# Editing an antibody Fv against a Spo0A C-terminal domain-containing protein

The target is a sporulation initiation factor Spo0A C-terminal domain-containing protein from Bacillota.

Target sequence: MGSRRAVAVEYLLSLGFKPGNSGFYYLSDLITMRLSGEEIAPLSTCGYPKVGRKYKKSAATVDKSIQNAISGAWMRGDIDTLYLQFGNTVSSDRGKPGNLQFVFQACENLRCSRISGSGNEK

Starting Fv, numbered sequentially along each chain: VH: QVQLVQSGAEVKKPGASVKVSCKASGYTFTDYFISWVRQAPGQGLEWMGWINPGNGDTSYNQKLQGRVTMTTDTSTSTAYMELRSLRSDDTAVYYCARIDPTTKYTITYWGQGTLVTVSS VL: DIVMTQSPDSLAVSLGERATINCKSSQSLLYSNLGKNNLTWYQQKPGQPPKLLIYWGSTRESGVPDRFSGSGSGTDFTLTISSLQAEDVAVYYCQSLLRGIITFGQGTKLEIK

Folding the sequences together gives this model.
């Protein structure tokens, strides 16, 4: 869905993701697929191959590109905002979520924001 | 044992360029960022920028932007910093350093430093 | 945009006594949802590269003696050496990392009185 993808893109930008990174686009697609009800888990056998076919990349490349994009966002972004939104996916000995946890939590954050923000804001 | 081993001292004239190398070992090179930090004689530390070897992403000190370029070669686990249009006030020890971008969010290991002297 | 200001610029402390170094940032370094501050302390001995002492404001790096401690929150931070040893003669730097930007304090030179 084009409008779901636009929502995912704007959300990632708001978190400090850099649109020049390929992982940014892979994340946008995975979020869009999940919001549309398409199965993406397990990432290694489902989501990554689906994205990889679109961009002609291996699942391993998709995985690593997403890890790098998240690391960049954590370095550049407002870490208080990131922790408010993703803190339940982060263990005490890691400072950022894993790829699947990030995608699932991003989708949950977008569903809650759409219900609260869109409905409440008219 | 994490090691960052830098290239040797250099003497340059004003207007020239210098490229310092930093070979990493003892860890997965693409899992950590590399920062460059310089220190003029008798002065404090000045951050120059960082690079993510995993995707080439960079952040530069605005003061130096336009004169500095950071690159990596993942096949040799080596980071490079090139500073162009050298001036005498660029005389400094240049350090590469490893940033932990996942748990500590800070520089965790430093190279031995490379003295670059800019004089006419 | 962040300014990191250390005080004093230098100090001399007798062996076995307490040394206190202050660092002030122009912006809060507190990650309120973590309850941690992204403030780092380094030790640089003469002729050597800096060495990590303390990260996240108060967490000692592995191998750092327990006489080194970090405290403070928000904009005001302190490095304390509880019983000064001769090998502690060095310049100490605080450092922030915020929004992709690393900023160092100007350094504090610690000498034996």
């Amino acid at each position: 869905m084009g409008s779901r993808r636009a929502v995912a893109v704007e959300y990632l930008l708001s978190l400090g993701f850099k649109p020049g990174n390929s992982g940014f686009y892979y994340l946008s697609d995975l979020i869009t697929m999940r919001l549309s009800g398409e199965e993406i888990a397990p990432l290694s056998t489902c989501g990554y191959p689906k994205v990889g076919r679109k961009y002609k990349k291996s699942a391993a490349t998709v995985d690593k590109s997403i890890q790098n994009a998240i690391s960049g966002a954590w370095m550049r972004g407002d870490i208080d905002t990131l922790y408010l939104q993703f803190g339940n996916t982060v263990s005490s000995d890691r400072g950022k979520p894993g790829n699947l946890q990030f995608v699932f939590q991003a989708c949950e954050n977008l569903r809650c924001s759409r219900i609260s923000g869109s409905g409440n804001e008219k | 044992q994490v090691q960052l081993v830098q290239s040797g001292a250099e003497v340059k004239k004003p207007g020239a360029s210098v490229k310092v190398s930093c070979k990493a070992s003892g860890y997965t090179f693409t899992d950590y960022f590399i920062s460059w930090v310089r220190q003029a004689p008798g002065q404090g530390l000045e951050w120059m920028g960082w690079i993510n070897p995993g995707n080439g992403d960079t952040s530069y000190n605005q003061k130096l932007q336009g004169r500095v370029t950071m690159t990596t070669d993942t096949s040799t686990s080596t980071a490079y910093m090139e500073l162009r249009s050298l001036r005498s006030d660029d005389t400094a020890v240049y350090y590469c350093a490893r940033i932990d971008p996942t748990t500590k969010y800070t520089i965790t290991y430093w190279g031995q430093g490379t003295l670059v002297t800019v004089s006419s | 945009d962040i300014v990191m200001t250390q005080s004093p610029d230098s100090l001399a402390v007798s062996l076995g006594e307490r040394a206190t170094i202050n660092c002030k940032s122009s912006q809060s370094l507190l990650y309120s949802n973590l309850g941690k501050n992204n403030l780092t302390w380094y030790q640089q001995k003469p002729g050597q590269p800096p060495k990590l002492l303390i990260y996240w404001g108060s967490t000692r790096e592995s191998g750092v003696p327990d006489r080194f401690s970090g405290s403070g929150s928000g904009t005001d931070f302190t490095l304390t050496i509880s019983s000064l040893q001769a090998e502690d003669v060095a310049v100490y730097y605080c450092q922030s990392l915020l929004r992709g930007i690393i900023t160092f304090g100007q350094g504090t030179k610690l000498e034996i009185k």

All structures and binding effects described here were predicted by computation, and none was measured.

## 1. Heavy-chain T103V

The T103V edit in heavy-chain CDR-H3 left predicted binding about the same. The threonine had rested against R94 in a target loop, whereas the valine only grazed target D93 and R94. Valine is similar in size to threonine but has a methyl in place of the hydroxyl, so the result suggested that the hydroxyl contributed little here. The starting design remained the parent sequence.

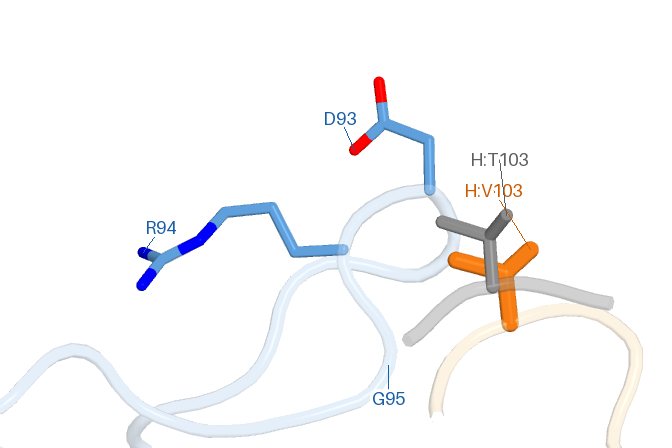
Heavy-chain T103V is shown with target D93, R94 and G95, with the old side chain in gray, the new one in orange and the target residues in blue. Each close-up shows one of several predicted models, with close polar atoms joined by dashes; the text counts only contacts that most of the models share.

## 2. Heavy-chain F33A and light-chain Y31K

With F33A in CDR-H1 and Y31K in CDR-L1, the mutant was expected to be a much weaker binder. In the parent sequence, heavy-chain F33 lay against target S71 and M75, and light-chain Y31 against target I79, all helical residues. The mutant could not be placed on the target with confidence, so its contacts were unknown.

Alanine removed a ring from beside a methionine, and lysine put a charge where a ring had met an isoleucine. Either edit could have cost nonpolar contact, but their effects could not be separated. Neither was kept.

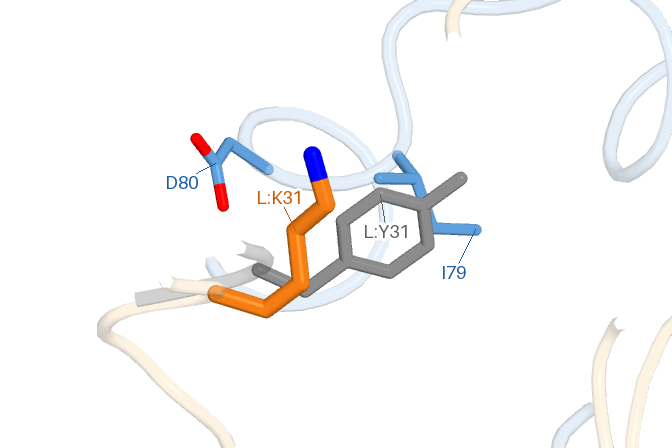
Light-chain Y31K is shown with target I79 and D80.

## 3. Light-chain Y31L

Light-chain Y31L, in CDR-L1, was predicted to bind more tightly. The tyrosine had contacted only target I79, while the leucine kept that contact and also reached target D80 and Y83. A compact, branched hydrophobic side chain may have fitted this helical surface better than a long, flat ring.

The heavy chain's contacts shifted as well: W50 gained target R76 and P101 gained target S71, while T103 and Y105 no longer lay against target R94 and G95, respectively. Some of the benefit may therefore have come from a small change in how the whole Fv sat. This mutant became the parent sequence.

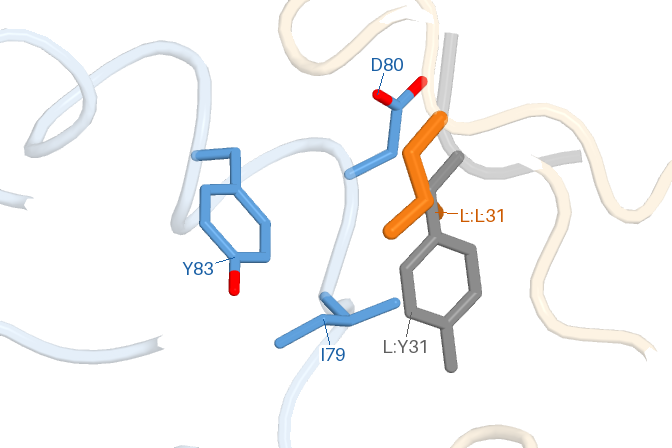
Light-chain Y31L is shown with target I79, D80 and Y83.

## 4. Heavy-chain F33L and S59A

When heavy-chain F33L in CDR-H1 was combined with S59A in CDR-H2, the modelled interaction got much weaker. The leucine still touched target M75 but lost the phenylalanine's contact with target S71. The serine had only brushed target R76, and the alanine made no lasting contact. The heavy-chain W50 contact with target R76 and the P101 contact with target S71 also disappeared.

Since the serine had been marginal, losing the aromatic ring seemed the likelier cause, though the paired edits could not establish that. Both were discarded.

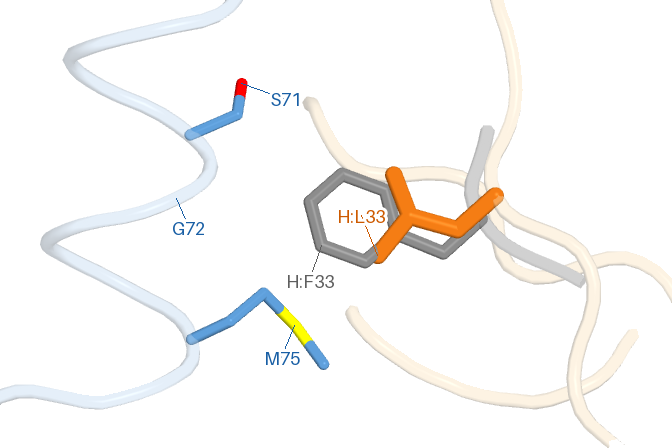
Heavy-chain F33L is shown with target S71, G72 and M75.

## 5. Heavy-chain N52Y and T103V

The mutant carrying heavy-chain N52Y in CDR-H2 and T103V in CDR-H3 ranked higher than the parent sequence. The asparagine had scarcely reached target N68. The tyrosine hydrogen-bonded to N68 and lay against both it and target S71, as suits a large ring with a polar tip on a polar helix face.

At heavy-chain position 103, the threonine had by now formed hydrogen bonds to the backbone of target D93 and R94, which the valine traded for side-by-side contact with R94. Elsewhere in the heavy chain, D57 settled against target K18, P101 lost target S71 and Y105 lost target M75.

T103V alone had been neutral in an earlier parent sequence, which pointed toward N52Y as the source of the gain, but N52Y was never tried alone. Both edits were carried forward.

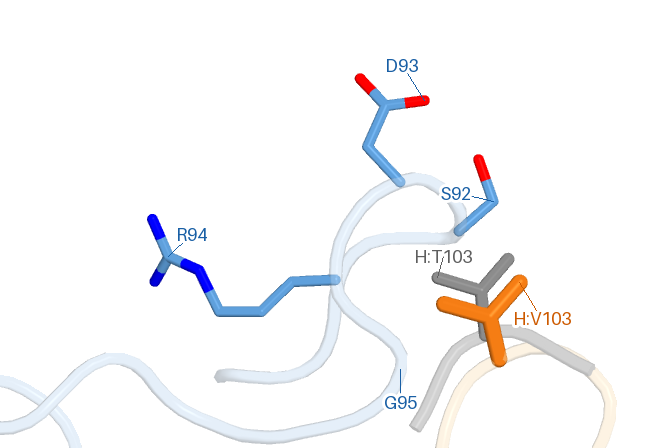
Heavy-chain T103V is shown with target S92, D93, R94 and G95.

## 6. Heavy-chain G54A

Heavy-chain G54A, in CDR-H2, ranked level with the parent sequence. The glycine's backbone had hydrogen-bonded to target N68, and the alanine touched that residue without the bond. Heavy-chain F33 and Y52 both lost contact with target S71. The added methyl may have offset these losses, or the lost contacts may have been worth little. The glycine was retained.

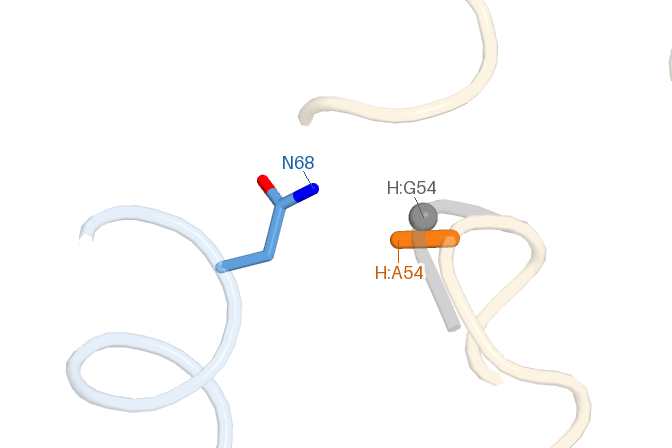
Heavy-chain G54A is shown with target N68.

## 7. Heavy-chain F33N

The F33N edit in heavy-chain CDR-H1 was predicted to make the Fv bind more weakly. The asparagine stayed in contact with target M75 but not S71. Heavy-chain P101 gained a contact with M75, while W50 lost target R76, as it had in the mutant containing F33L.

Losing S71 alone was an unlikely explanation, because G54A had done so without penalty. More probably, a small polar amide covered the methionine less well than a broad ring did. Alanine and leucine at this position had also appeared in lower-ranking mutants, though alongside other edits. The phenylalanine stayed.

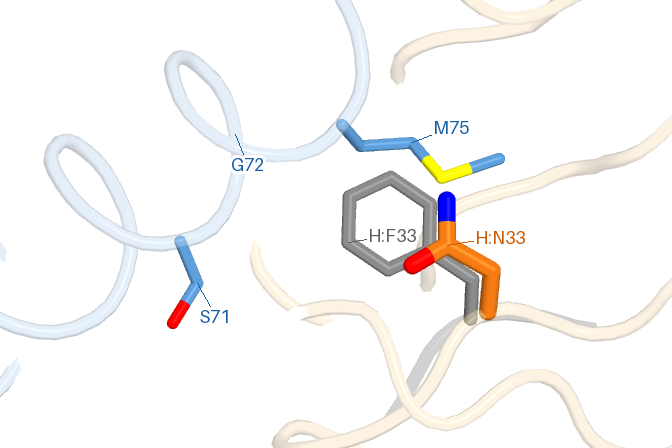
Heavy-chain F33N is shown with target S71, G72 and M75.

## 8. Light-chain L30I

Light-chain L30I, in CDR-L1, made no real difference to the modelled interaction. Leucine and isoleucine each only skimmed target D80, although light-chain N33 lost some of its contact with that aspartate. Exchanging similar hydrophobic side chains at the edge of the interface apparently changed little, and the edit was dropped.

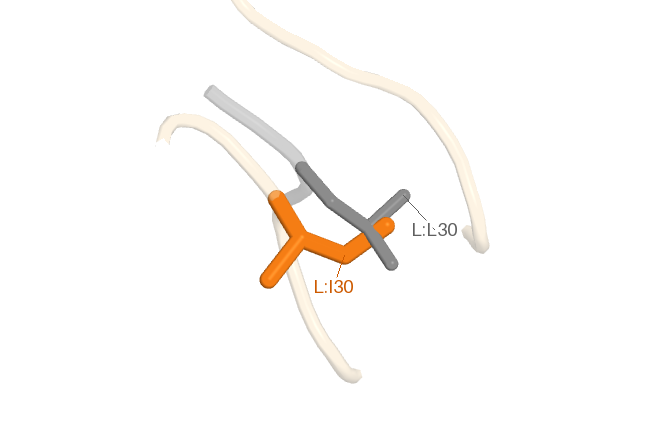
Light-chain L30I is shown with no target residue close enough to be drawn.

## 9. Heavy-chain T28V

With T28V in heavy-chain CDR-H1, the mutant was expected to bind about as well as the parent sequence. The threonine had no persistent contact with the target, and the valine made only a glancing one with target K64. This position probably lay too far out for a side chain of the same size to matter. The edit was not adopted.

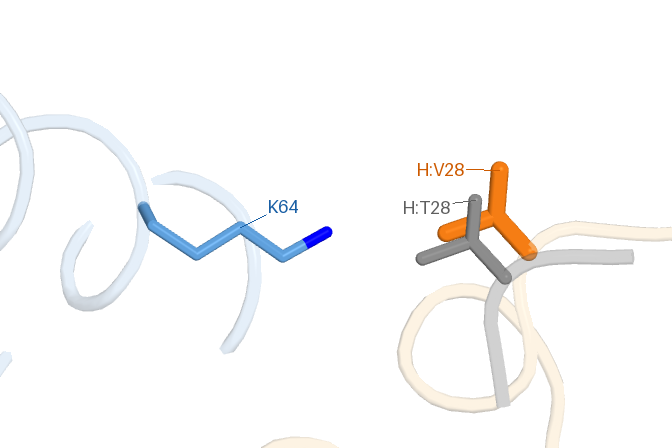
Heavy-chain T28V is shown with target K64.

## 10. Heavy-chain T28I

Heavy-chain T28I also left the ranking essentially unchanged. Where the threonine had made no regular contact, the isoleucine just brushed target K64, much as valine had. Its extra carbon seemed to find no useful nonpolar surface, so the parent sequence kept its threonine.

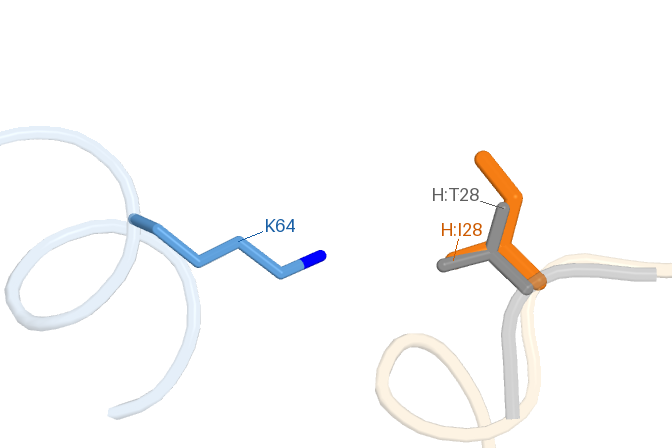
Heavy-chain T28I is shown with target K64.

## 11. Heavy-chain Y105K

After the Y105K edit in heavy-chain CDR-H3, predicted binding held steady. The tyrosine had hydrogen-bonded to the backbone of target W74 and leaned against target I79, and the lysine did both. Each has a long, largely nonpolar body ending in a hydrogen-bond donor, which suggested that reach and a donor mattered more here than aromaticity. The parent sequence was unchanged.

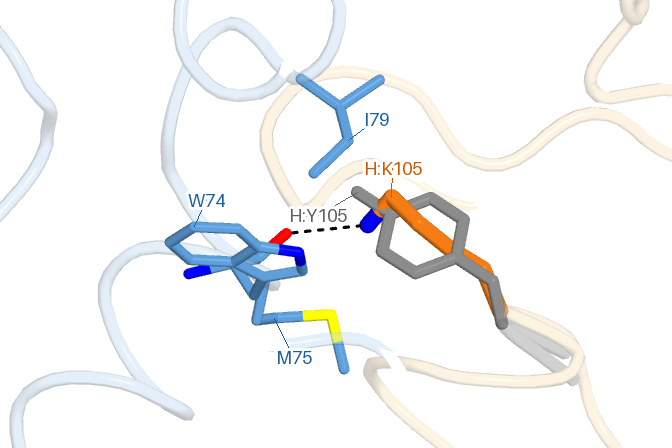
Heavy-chain Y105K is shown with target W74, M75 and I79.

## 12. Heavy-chain Y105D and light-chain L34M

Heavy-chain Y105D in CDR-H3, together with light-chain L34M in CDR-L1, ranked far lower. The aspartate lost the tyrosine's hydrogen bond to the target W74 backbone and hardly reached target I79. The methionine kept the leucine's contact with target Y83, added I79 and D80, and formed a hydrogen bond from its backbone to D80. Meanwhile, light-chain N33 lost its bond to the backbone of D80, and heavy-chain D57 no longer rested against target K18.

Unlike tyrosine or lysine, aspartate is short and cannot ordinarily donate a side-chain hydrogen bond, making it the more plausible cause. However, the methionine may also have disturbed its loop, and neither edit was tried alone. Both were set aside.

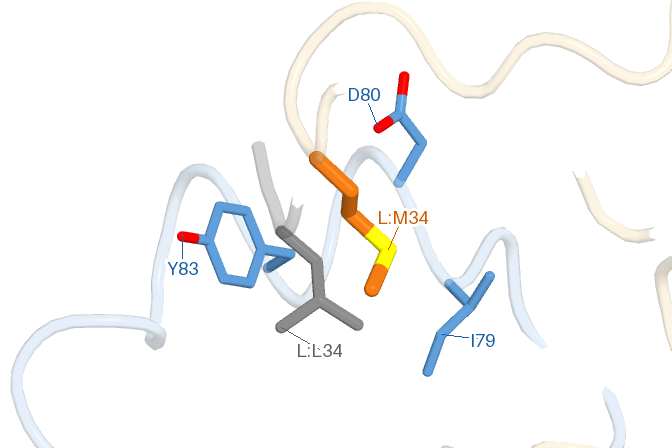
Light-chain L34M is shown with target I79, D80 and Y83.

## 13. Heavy-chain N55D

The modelled interaction was about as strong with heavy-chain N55D, in CDR-H2, as without it. The asparagine had sat against N21 in a target loop, and the aspartate kept that contact while adding a hydrogen bond. The cost of pulling a charged group partly out of water may have cancelled the new bond's value. The edit was not kept.

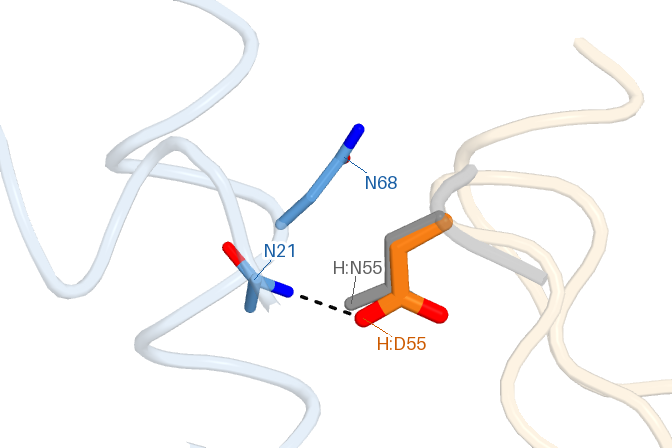
Heavy-chain N55D is shown with target N21 and N68.

## 14. Heavy-chain D31Q

Heavy-chain D31Q, in CDR-H1, ranked about equal to the parent sequence. The aspartate had formed a salt bridge with target K64, whereas the glutamine had no stable contact with the target. Salt bridges exposed to water often contribute little, which may explain why this one was dispensable. The aspartate remained in place.

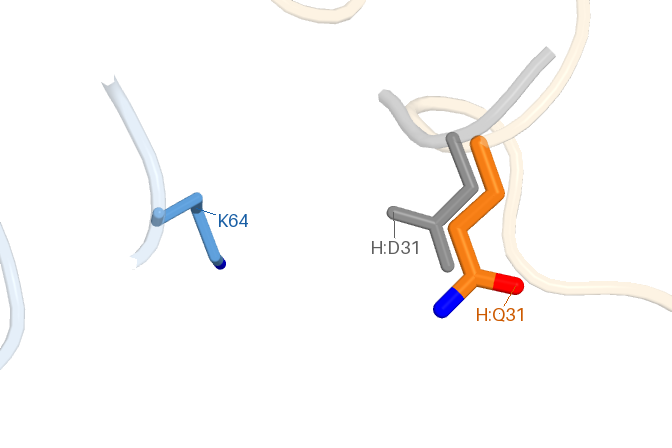
Heavy-chain D31Q is shown with target K64.

## 15. Light-chain S32A

Light-chain S32A, in CDR-L1, was expected to be neither a stronger nor a weaker binder. The serine had hydrogen-bonded to target D80 through its backbone, and the alanine did the same. Because that bond did not use the hydroxyl, either small side chain could apparently serve. The edit was not carried forward.

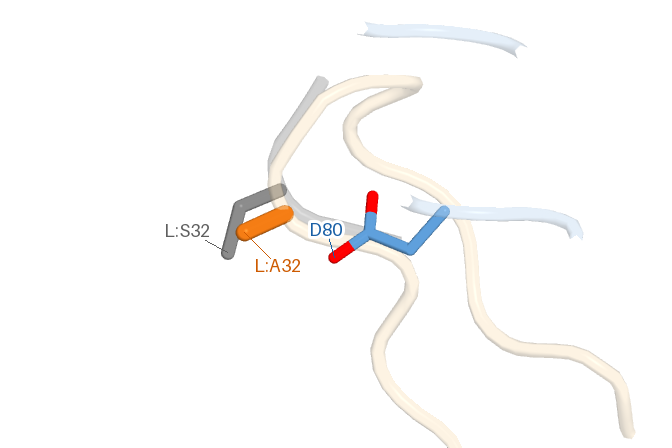
Light-chain S32A is shown with target D80.

## 16. Heavy-chain D57S

With D57S in heavy-chain CDR-H2, the Fv was predicted to bind much more weakly. The aspartate had lain against target K18 and formed salt bridges with both K18 and R76, linking a target loop to a helix. The neutral, shorter serine only grazed R76.

Other heavy-chain contacts rearranged: T30 gained hydrogen bonds to target K64 and D31 a salt bridge to target K96, while T102 and V103 lost contacts with the target loop at R94 and G95. The gains did not compensate, which suggested that a negative charge between the basic residues helped hold the Fv in position. The edit was rejected.

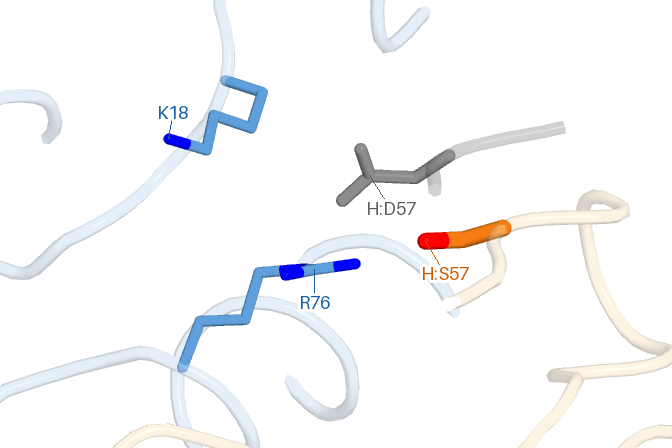
Heavy-chain D57S is shown with target K18 and R76.

## The final design

The best design was the mutant from trial 5, carrying light-chain Y31L and heavy-chain N52Y and T103V. It was expected to be a much stronger binder than the starting Fv, and its interface was predicted with confidence.

Final sequence: VH: QVQLVQSGAEVKKPGASVKVSCKASGYTFTDYFISWVRQAPGQGLEWMGWIYPGNGDTSYNQKLQGRVTMTTDTSTSTAYMELRSLRSDDTAVYYCARIDPTVKYTITYWGQGTLVTVSS VL: DIVMTQSPDSLAVSLGERATINCKSSQSLLLSNLGKNNLTWYQQKPGQPPKLLIYWGSTRESGVPDRFSGSGSGTDFTLTISSLQAEDVAVYYCQSLLRGIITFGQGTKLEIK

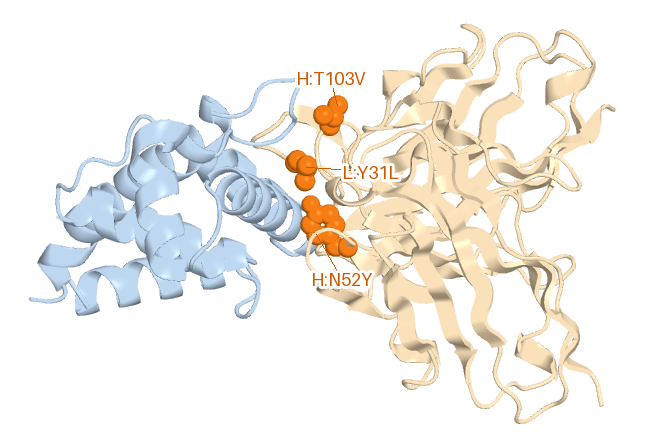
The whole final complex is shown with the target in pale blue, the binder in pale orange and the side chains that differ from the start as orange spheres.

## What the predictions favored

The modelled interface centred on target M75, surrounded by heavy-chain F33, W50 and I99 and light-chain L97, with light-chain G100 bonding to its backbone. The predictions favored an aromatic ring at heavy-chain 33 and an acidic side chain at heavy-chain 57, facing target K18 and R76. At light-chain 31, they preferred leucine to tyrosine against target I79, D80 and Y83. Tyrosine at heavy-chain 52 appeared to suit target N68 and S71, with the caveat that it arrived together with T103V. At heavy-chain 105, a long side chain able to donate a hydrogen bond to the target W74 backbone seemed sufficient.

The edits tried singly at heavy-chain 28, 31, 54, 55 and 103 and light-chain 30 and 32 made little predicted difference, even when a hydrogen bond or salt bridge was gained or lost. The predictions argued most clearly against removing the charge at heavy-chain 57 or replacing the ring at heavy-chain 33 with something smaller. On the less certain evidence of paired edits, they also disfavored aspartate at heavy-chain 105 and lysine at light-chain 31.